Engineer: How does the starting design, a 91-residue minibinder, sit on this YolD-like family protein from Carnobacterium?

Target: MENYFAEKQTRAFNFLQKKLLVGNTKPSLKILPQMPENQIRFFLNQAYEQRKAIIIQINKTKHILNVNEQIGLLRYSPLDQNRAILESRKDNTVHMIALQDIRYIRLAD

Starting binder: DEEEEELENLKILIRFLEEVFYERYKNSPFKQKELDKYFSQLRKAKSAKEKRRILEELAKRFGMELEIDGSTITVKLPDKNNHPPEYQVAQ

Co-folded model of the target and the binder:
């Protein structure tokens, strides 16, 4: 079934609805302890070398109660980098995350 | 300092996009010619503002969604069966 006009209208409507629902998206994530930078670099490197999917918990602001999480595979070696490039295959999305914004890293299993 | 950091982030993003798009369209010489144009423009652009403008044009042409928030960049790549958005709107 192909309904191009209905799909386009639905997509625009969903975008507006998403804006109206700001601040009420999903259950609170468990906020994990802040990893030191040397641990972050170590685990990113291990995950990259082993090609394992990871979940990165990201500090969204300087306020400690607001985090986000992204899941995926590291696209490039994280050595000598201030960014992690995380590729999420479920929605064709790539996140370039500053290491300074990383709170915690765990395996996606 | 902010512009220098943004420029470095954009250079990393551009290198990443170049690899992804050429791999994705490796069997489409027409799309490759278009990519050559955009990435040549990106290499010639010197400022972060100019690179961002070209990236936004590339995103519009290929159906890529790009969000740049200073220290975090999120890219949503188009579906593998991508058409230029203007052609799809015309039905």
């Amino acid at each position: 079934m192909e309904n191009y006009f209905a799909e386009k209208q639905t997509r625009a409507f969903n975008f507006l609805q998403k804006k109206l629902l700001v601040g009420n998206t999903k259950p609170s994530l468990k906020i994990l302890p802040q990893m030191p930078e040397n641990q972050i670099r170590f685990f990113l490197n291990q995950a990259y070398e082993q090609r394992k999917a990871i979940i990165i918990q990201i500090n969204k602001t300087k306020h400690i109660l607001n985090v986000n999480e992204q899941i995926g595979l590291l696209r490039y070696s994280p050595l000598d980098q201030n960014r992690a490039i995380l590729e999420s295959r479920k929605d064709n999305t790539v996140h370039m995350i500053a290491l300074q914004d990383i709170r915690y890293i765990r395996l996606a299993d | 300092d902010e512009e220098e950091e943004e420029l470095e982030n954009l250079k990393i993003l551009i290198r990443f996009l170049e690899e992804v798009f050429y791999e994705r369209y490796k069997n489409s010489p027409f799309k490759q010619k278009e990519l050559d144009k955009y990435f040549s423009q990106l290499r010639k652009a010197k400022s972060a503002k100019e690179k961002r403008r070209i990236l936004e044009e590339l995103a519009k042409r290929f159906g890529m969604e790009l969000e740049i928030d200073g220290s975090t960049i999120t890219v949503k790549l188009p579906d593998k069966n991508n058409h230029p958005p203007e052609y799809q709107v015309a039905q």

Analyst: Its first helix lays I12 on target M96 and F16 on target Y76, I85 and V94. Binder N9 hydrogen-bonds to target R83, and binder E19 engages target R75 and Y76. Along and just past its second strand, I73, V75 and L77 pair backbones with target M96, V94 and N92, while binder S71 and T74 hydrogen-bond to target D101 and H95. All structures and binding effects here are computed, not measured.

Engineer: With the start as the reference, would F16W+Q91F leave predicted binding the same?

Analyst: No, it is predicted to decrease. The mutant has no reliable pose. Tryptophan may be too bulky for the phenylalanine's site, though the loop substitution at binder Q91, which had no steady contact, could contribute.

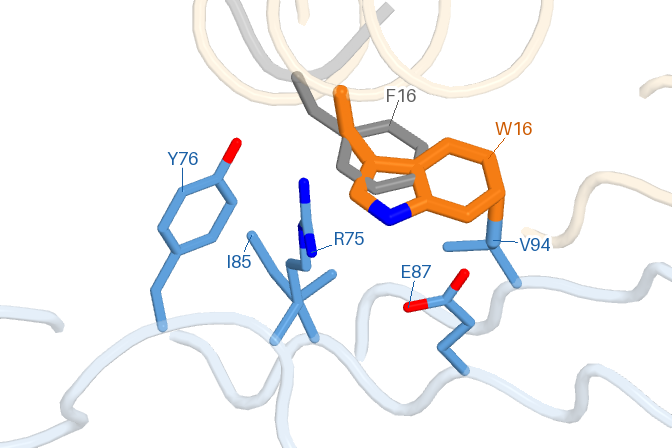
F16W is shown near target Y76, I85 and V94, with the old side chain gray, the new orange and target residues blue. Each close-up shows one of several predicted models, with close polar atoms joined by dashes; a bond that most other predictions lack is treated as absent in the text.

Engineer: Is I73E+P78K expected to bind less well than the reference?

Analyst: Yes, much weaker binding is predicted, and the placement is uncertain. Binder I73 lay against target M96, greasy surroundings that probably suit a carboxylate poorly. Binder P78 only grazed target N92.

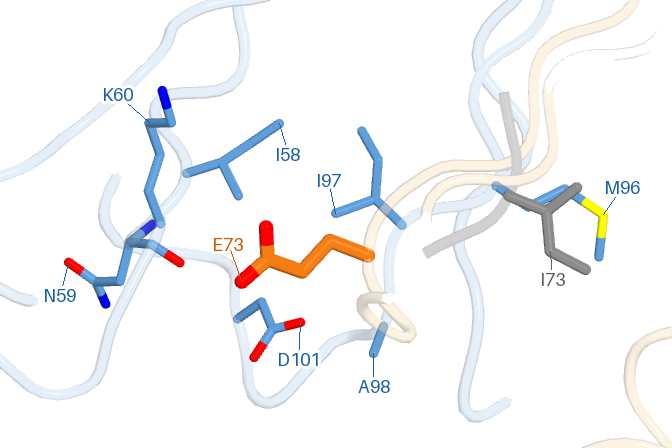
I73E is overlaid on the earlier pose, near target I58, M96 and A98.

Engineer: Gain, loss or no change from L77F+P78D?

Analyst: Essentially no predicted change. Binder F77 keeps the backbone pairing with target N92 and adds a hydrogen bond there, while D78 remains peripheral. The pose shifts, bringing binder F16 onto target M96 and binder D69 to target K60, without net benefit. The reference stays.

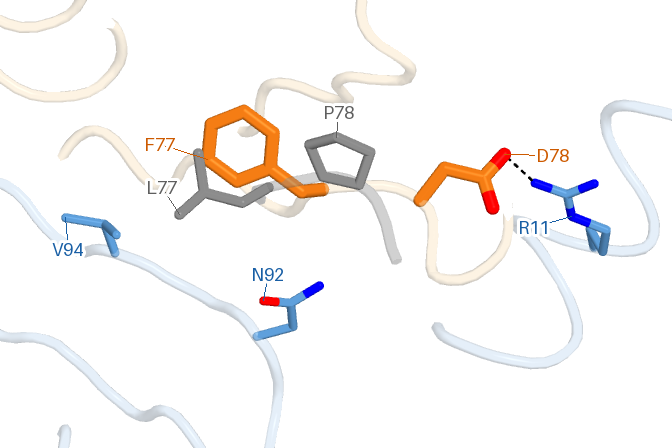
L77F+P78D is shown near target N92 and V94.

Engineer: Is F16Y+P84E predicted to be a stronger or weaker binder?

Analyst: Much stronger, by prediction, and it becomes the reference. Binder Y16 keeps the old packing, extends it to target R75 and E87, and hydrogen-bonds to E87. Binder E5 also reaches target Q100, and binder N9 settles on target M96. Binder position 84 makes no steady contact either way, so the hydroxyl is the likelier cause, though it is not isolated.

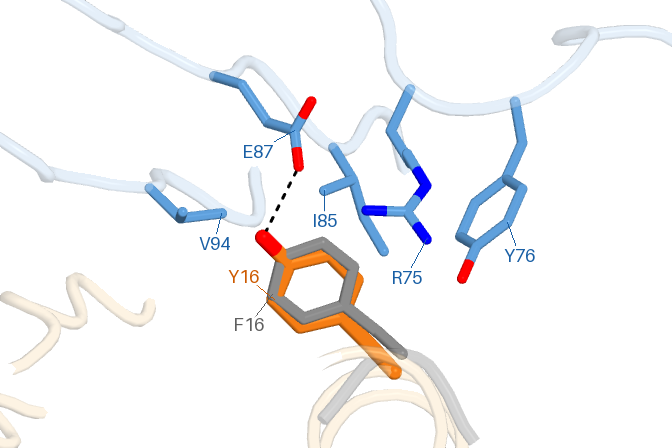
F16Y is shown among target R75, Y76, I85, E87 and V94.

Engineer: If I12E+L77Q were the only difference from this reference, would modelled binding hold?

Analyst: No, it is predicted to fall sharply. Binder E12 leaves target M96 for a salt bridge with target R83. Binder Q77 keeps its backbone bond but loses leucine's packing on target V94, and binder Y16 comes off target Y76. The new charge pair apparently cannot replace that packing.

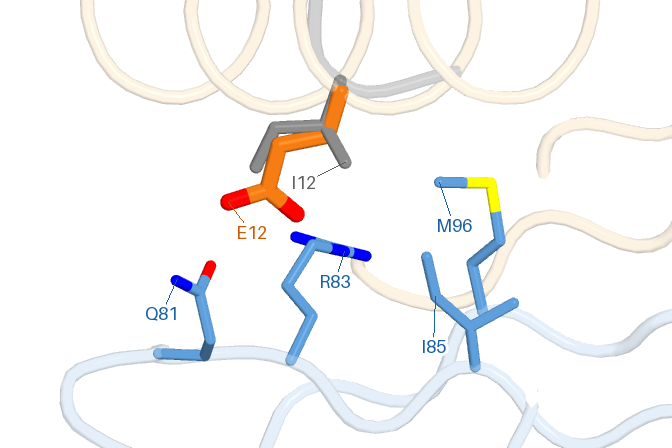
I12E is shown near target R83, I85 and M96.

Engineer: Is weaker binding predicted for I73V+L77K?

Analyst: Yes, it is expected to be far weaker, with no dependable pose. Valine shortens the side chain resting on target M96, and lysine brings charge to where leucine met target V94. Either could be responsible.

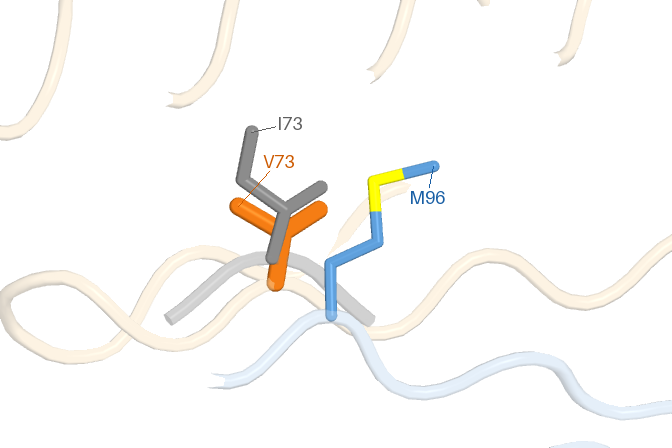
I73V is shown beside target M96.

Engineer: Is N9E+I73M a gain, a loss or neither?

Analyst: A predicted loss. Binder E9 forms a salt bridge with target R83 but gives up asparagine's contact with target M96. Binder M73 retains both backbone pairing and packing there. The lost contact or methionine's flexibility may be the cost.

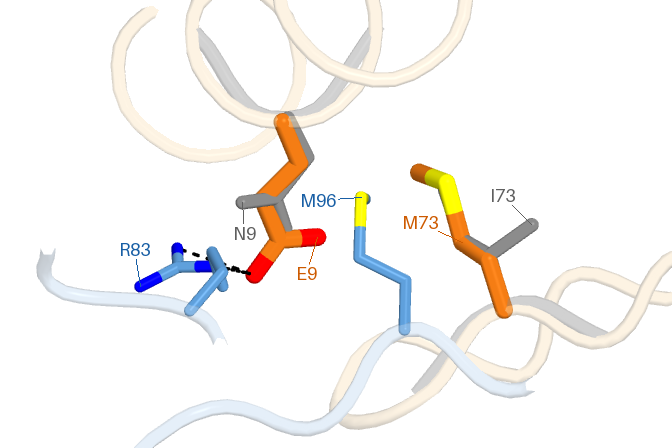
I73M and N9E are shown near target R83 and M96, with the old binder overlaid on the new pose.

Engineer: Is N9E+T74Q expected to make a stronger or weaker binder?

Analyst: Much weaker, in the prediction. Binder E9 makes the same trade. Binder Q74 lies against target T93 and H95 but lacks threonine's hydrogen bond to H95, and binder E5 loses target Q100. The short, strand-favoring threonine may fit better.

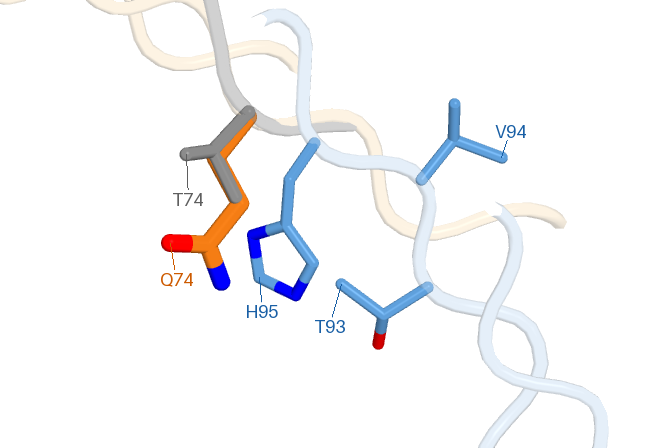
T74Q is shown near target T93, V94 and H95, with the old binder overlaid on the new pose.

Engineer: Would computed binding remain the same with E8A+S71P?

Analyst: No, it is expected to decrease. Binder position 8 only brushes target R83 either way. Proline at 71 removes serine's hydrogen bond to target D101 and leaves glancing contacts, the more plausible cause.

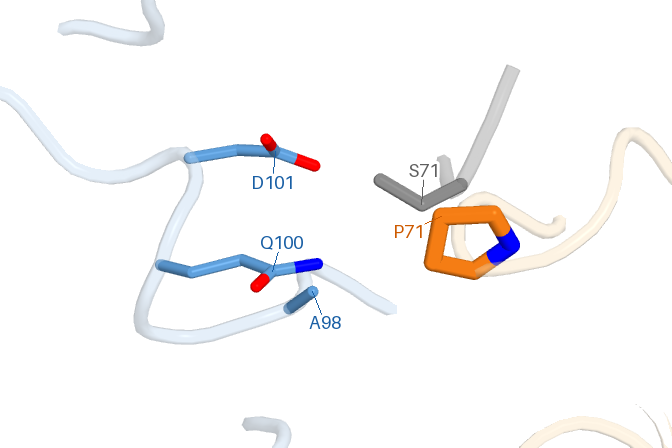
S71P is shown near target A98, Q100 and D101.

Engineer: Would E8D+I73L be predicted to bind less well?

Analyst: Yes, weaker binding is expected. Binder D8 loses a faint touch on target R83, while binder L73 still pairs with and rests on target M96. The contacts explain little; isoleucine's preference for strands may matter.

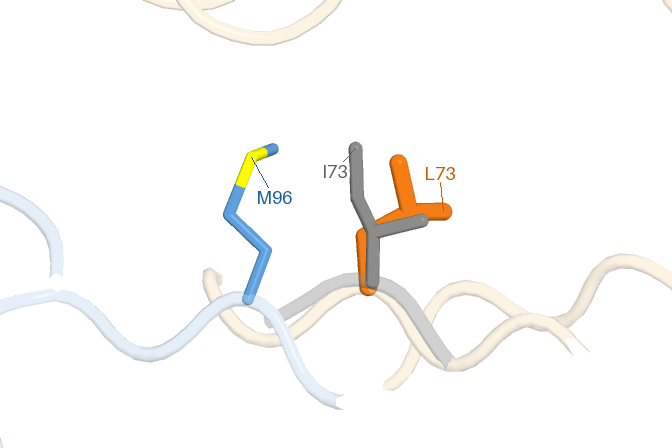
I73L is shown beside target M96, with the old binder overlaid on the new pose.

Engineer: Gain, loss or no change from N9R+V75L?

Analyst: A modelled loss. Binder L75 adds packing on target V94, but binder R9 replaces the hydrogen bond to target R83 with a nearby like charge, which probably repels. Binder E5 also loses target Q100.

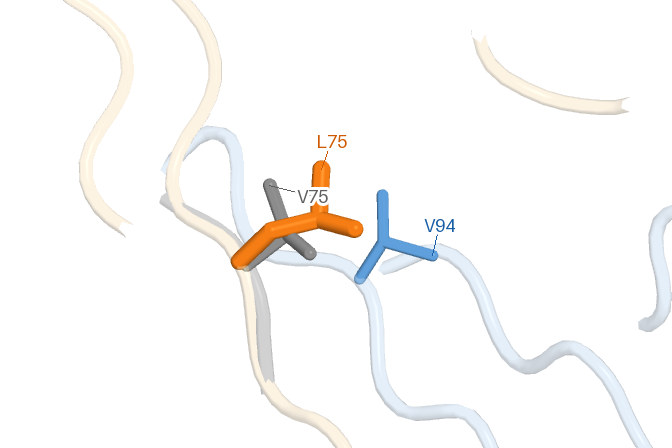
V75L is shown beside target V94.

Engineer: Would you call E8L+L77R stronger or weaker, as modelled?

Analyst: Predicted to be much weaker. Binder R77 gains a salt bridge to target E87 and hydrogen bonds to target N92, still touching target V94. Binder L8 has no steady contact, and binder E5 loses target Q100. The contacts hardly explain such a drop, though partly burying a charge may be costly.

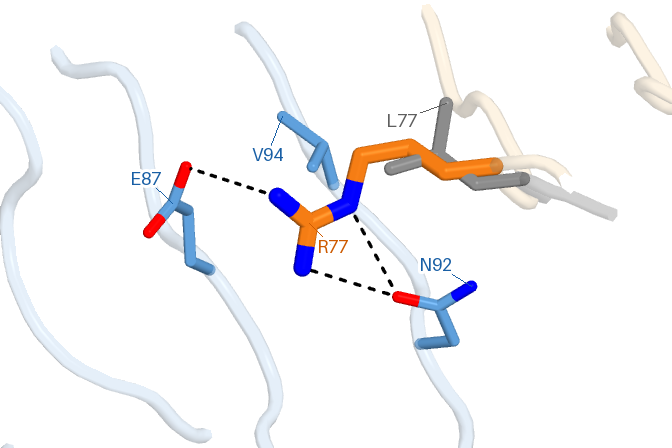
L77R is shown near target E87, N92 and V94.

Engineer: Would Y16K+P78V leave expected binding unchanged?

Analyst: No, a large decrease is predicted, and no pose is convincing. Lysine could in principle pair with target E87, but it brings charge to tyrosine's largely hydrophobic site, near target R75. Replacing binder P78 may also alter the loop.

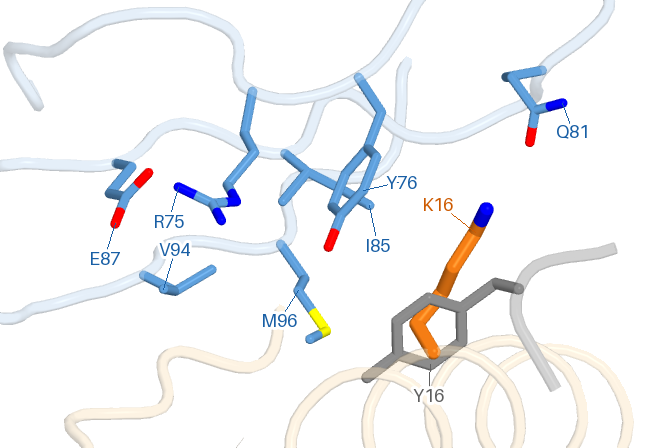
Y16K is shown among target R75, Y76, I85, E87 and V94.

Engineer: Is E8Q+Y16F expected to bind less well than the reference?

Analyst: Yes, weaker binding is predicted. Without the hydroxyl, binder F16 loses the hydrogen bond to target E87 and the packing on E87 and I85. Binder L13 replaces N9 against target M96, and binder Q8 makes no steady contact.

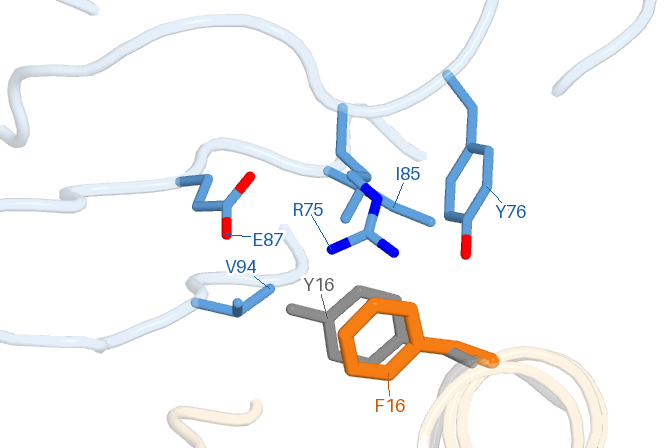
Y16F is shown with target R75, Y76, I85, E87 and V94.

Engineer: And Y16F+D79A: gain, loss or no change?

Analyst: A large predicted loss. Binder F16 now holds only target Y76 and V94, while binder position 79 still just skims target N92. Both phenylalanine mutants suggest the hydroxyl helps, but contacts don't clearly explain their different severity.

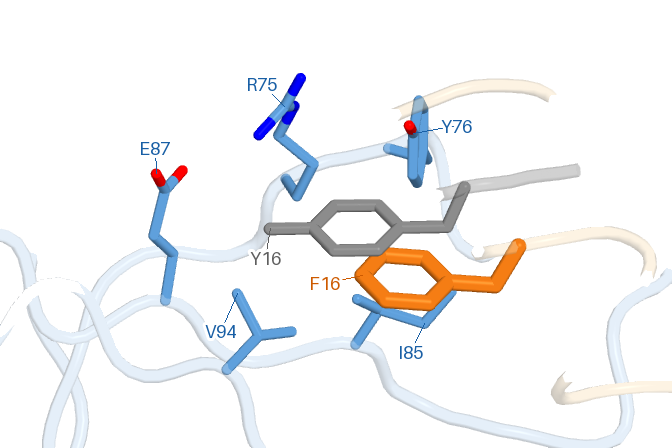
Y16F is drawn near target Y76, E87 and V94.

Engineer: Is Y16V+D79M modelled as stronger or weaker?

Analyst: Neither; it is predicted to be comparable, and the reference stays. Binder V16 touches only target Y76 and I85, and binder M79 remains marginal. A new salt bridge from binder E23 to target R75 may compensate. So tyrosine is not indispensable, at least in this combination.

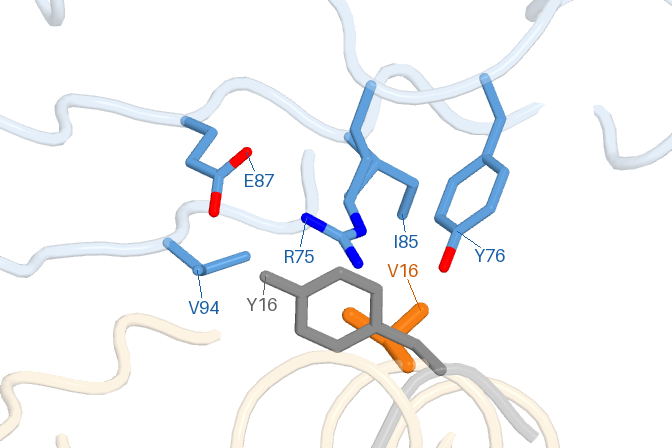
Y16V is shown near target R75, Y76 and I85.

Engineer: With E5K+V75I, would predicted binding stay the same?

Analyst: No, it is computed to decrease. Binder K5 loses glutamate's hydrogen bond to target Q100. Binder I75 adds packing on target V94, but binder T74 no longer rests on target H95, and binder L13 again replaces N9 at target M96. The extra bulk may disturb the fit.

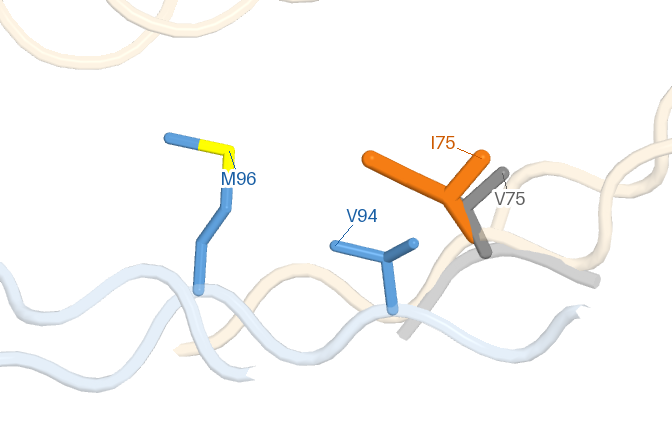
V75I is shown near target V94 and M96.

Engineer: Would T72E+K80W be expected to bind less well?

Analyst: No, better binding is predicted, and both substitutions are kept. Binder T72 only grazed the target, whereas the longer E72 hydrogen-bonds to target Q70. Binder W80 has no steady contact, yet binder L77 and P78 gain backbone hydrogen bonds to target N92, and binder D69 pairs with target K60. The credit cannot be divided.

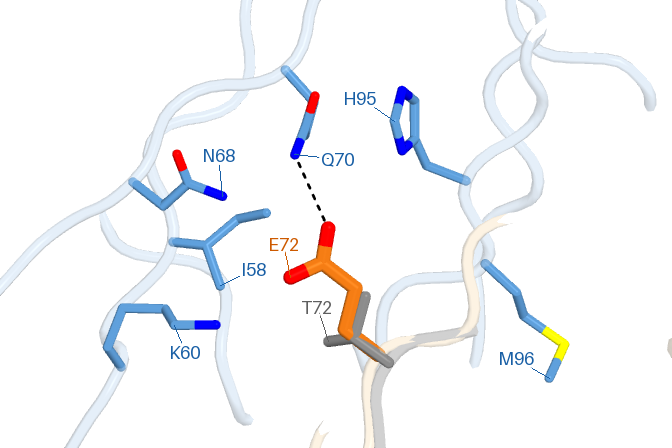
T72E is shown near target K60, Q70 and H95, with the old binder overlaid on the new pose.

Engineer: Which design is best overall?

Analyst: That last mutant, carrying F16Y+T72E+K80W+P84E. It is predicted to bind far better than the start, with a confidently modelled interface.

Final binder: DEEEEELENLKILIRYLEEVFYERYKNSPFKQKELDKYFSQLRKAKSAKEKRRILEELAKRFGMELEIDGSEITVKLPDWNNHEPEYQVAQ

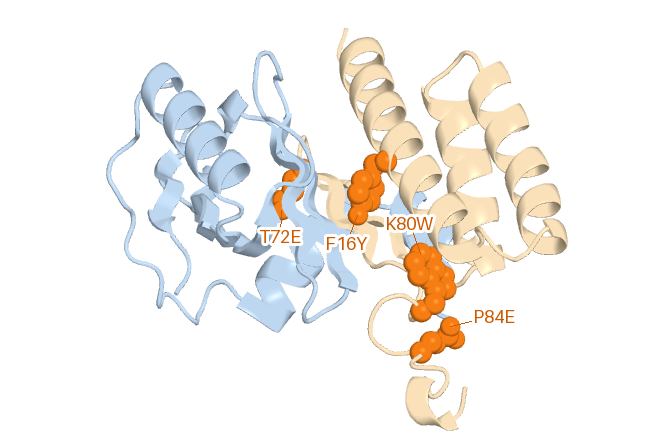
The final complex shows the target in pale blue, the binder in pale orange and the side chains changed from the start as orange spheres.

Engineer: What does this target want from a binder?

Analyst: The predictions favor backbone pairing with target M96, V94 and N92, supported by hydrophobic binder residues: isoleucine at 73, valine at 75, and leucine or perhaps phenylalanine at 77. On the helix, they favor I12 against target M96 and Y16 spanning the hydrophobic patch to target E87.

Around that core, they favor binder N9 at target R83, E19 at target R75 and Y76, D69 at target K60, S71 at target D101, E72 at target Q70 and T74 at target H95.

They disfavor charge at binder positions 9, 12, 16, 73 and 77, even where a salt bridge appears, as well as glutamine at 74 or 77 and proline at 71. Since substitutions come in pairs, these individual preferences remain inferences.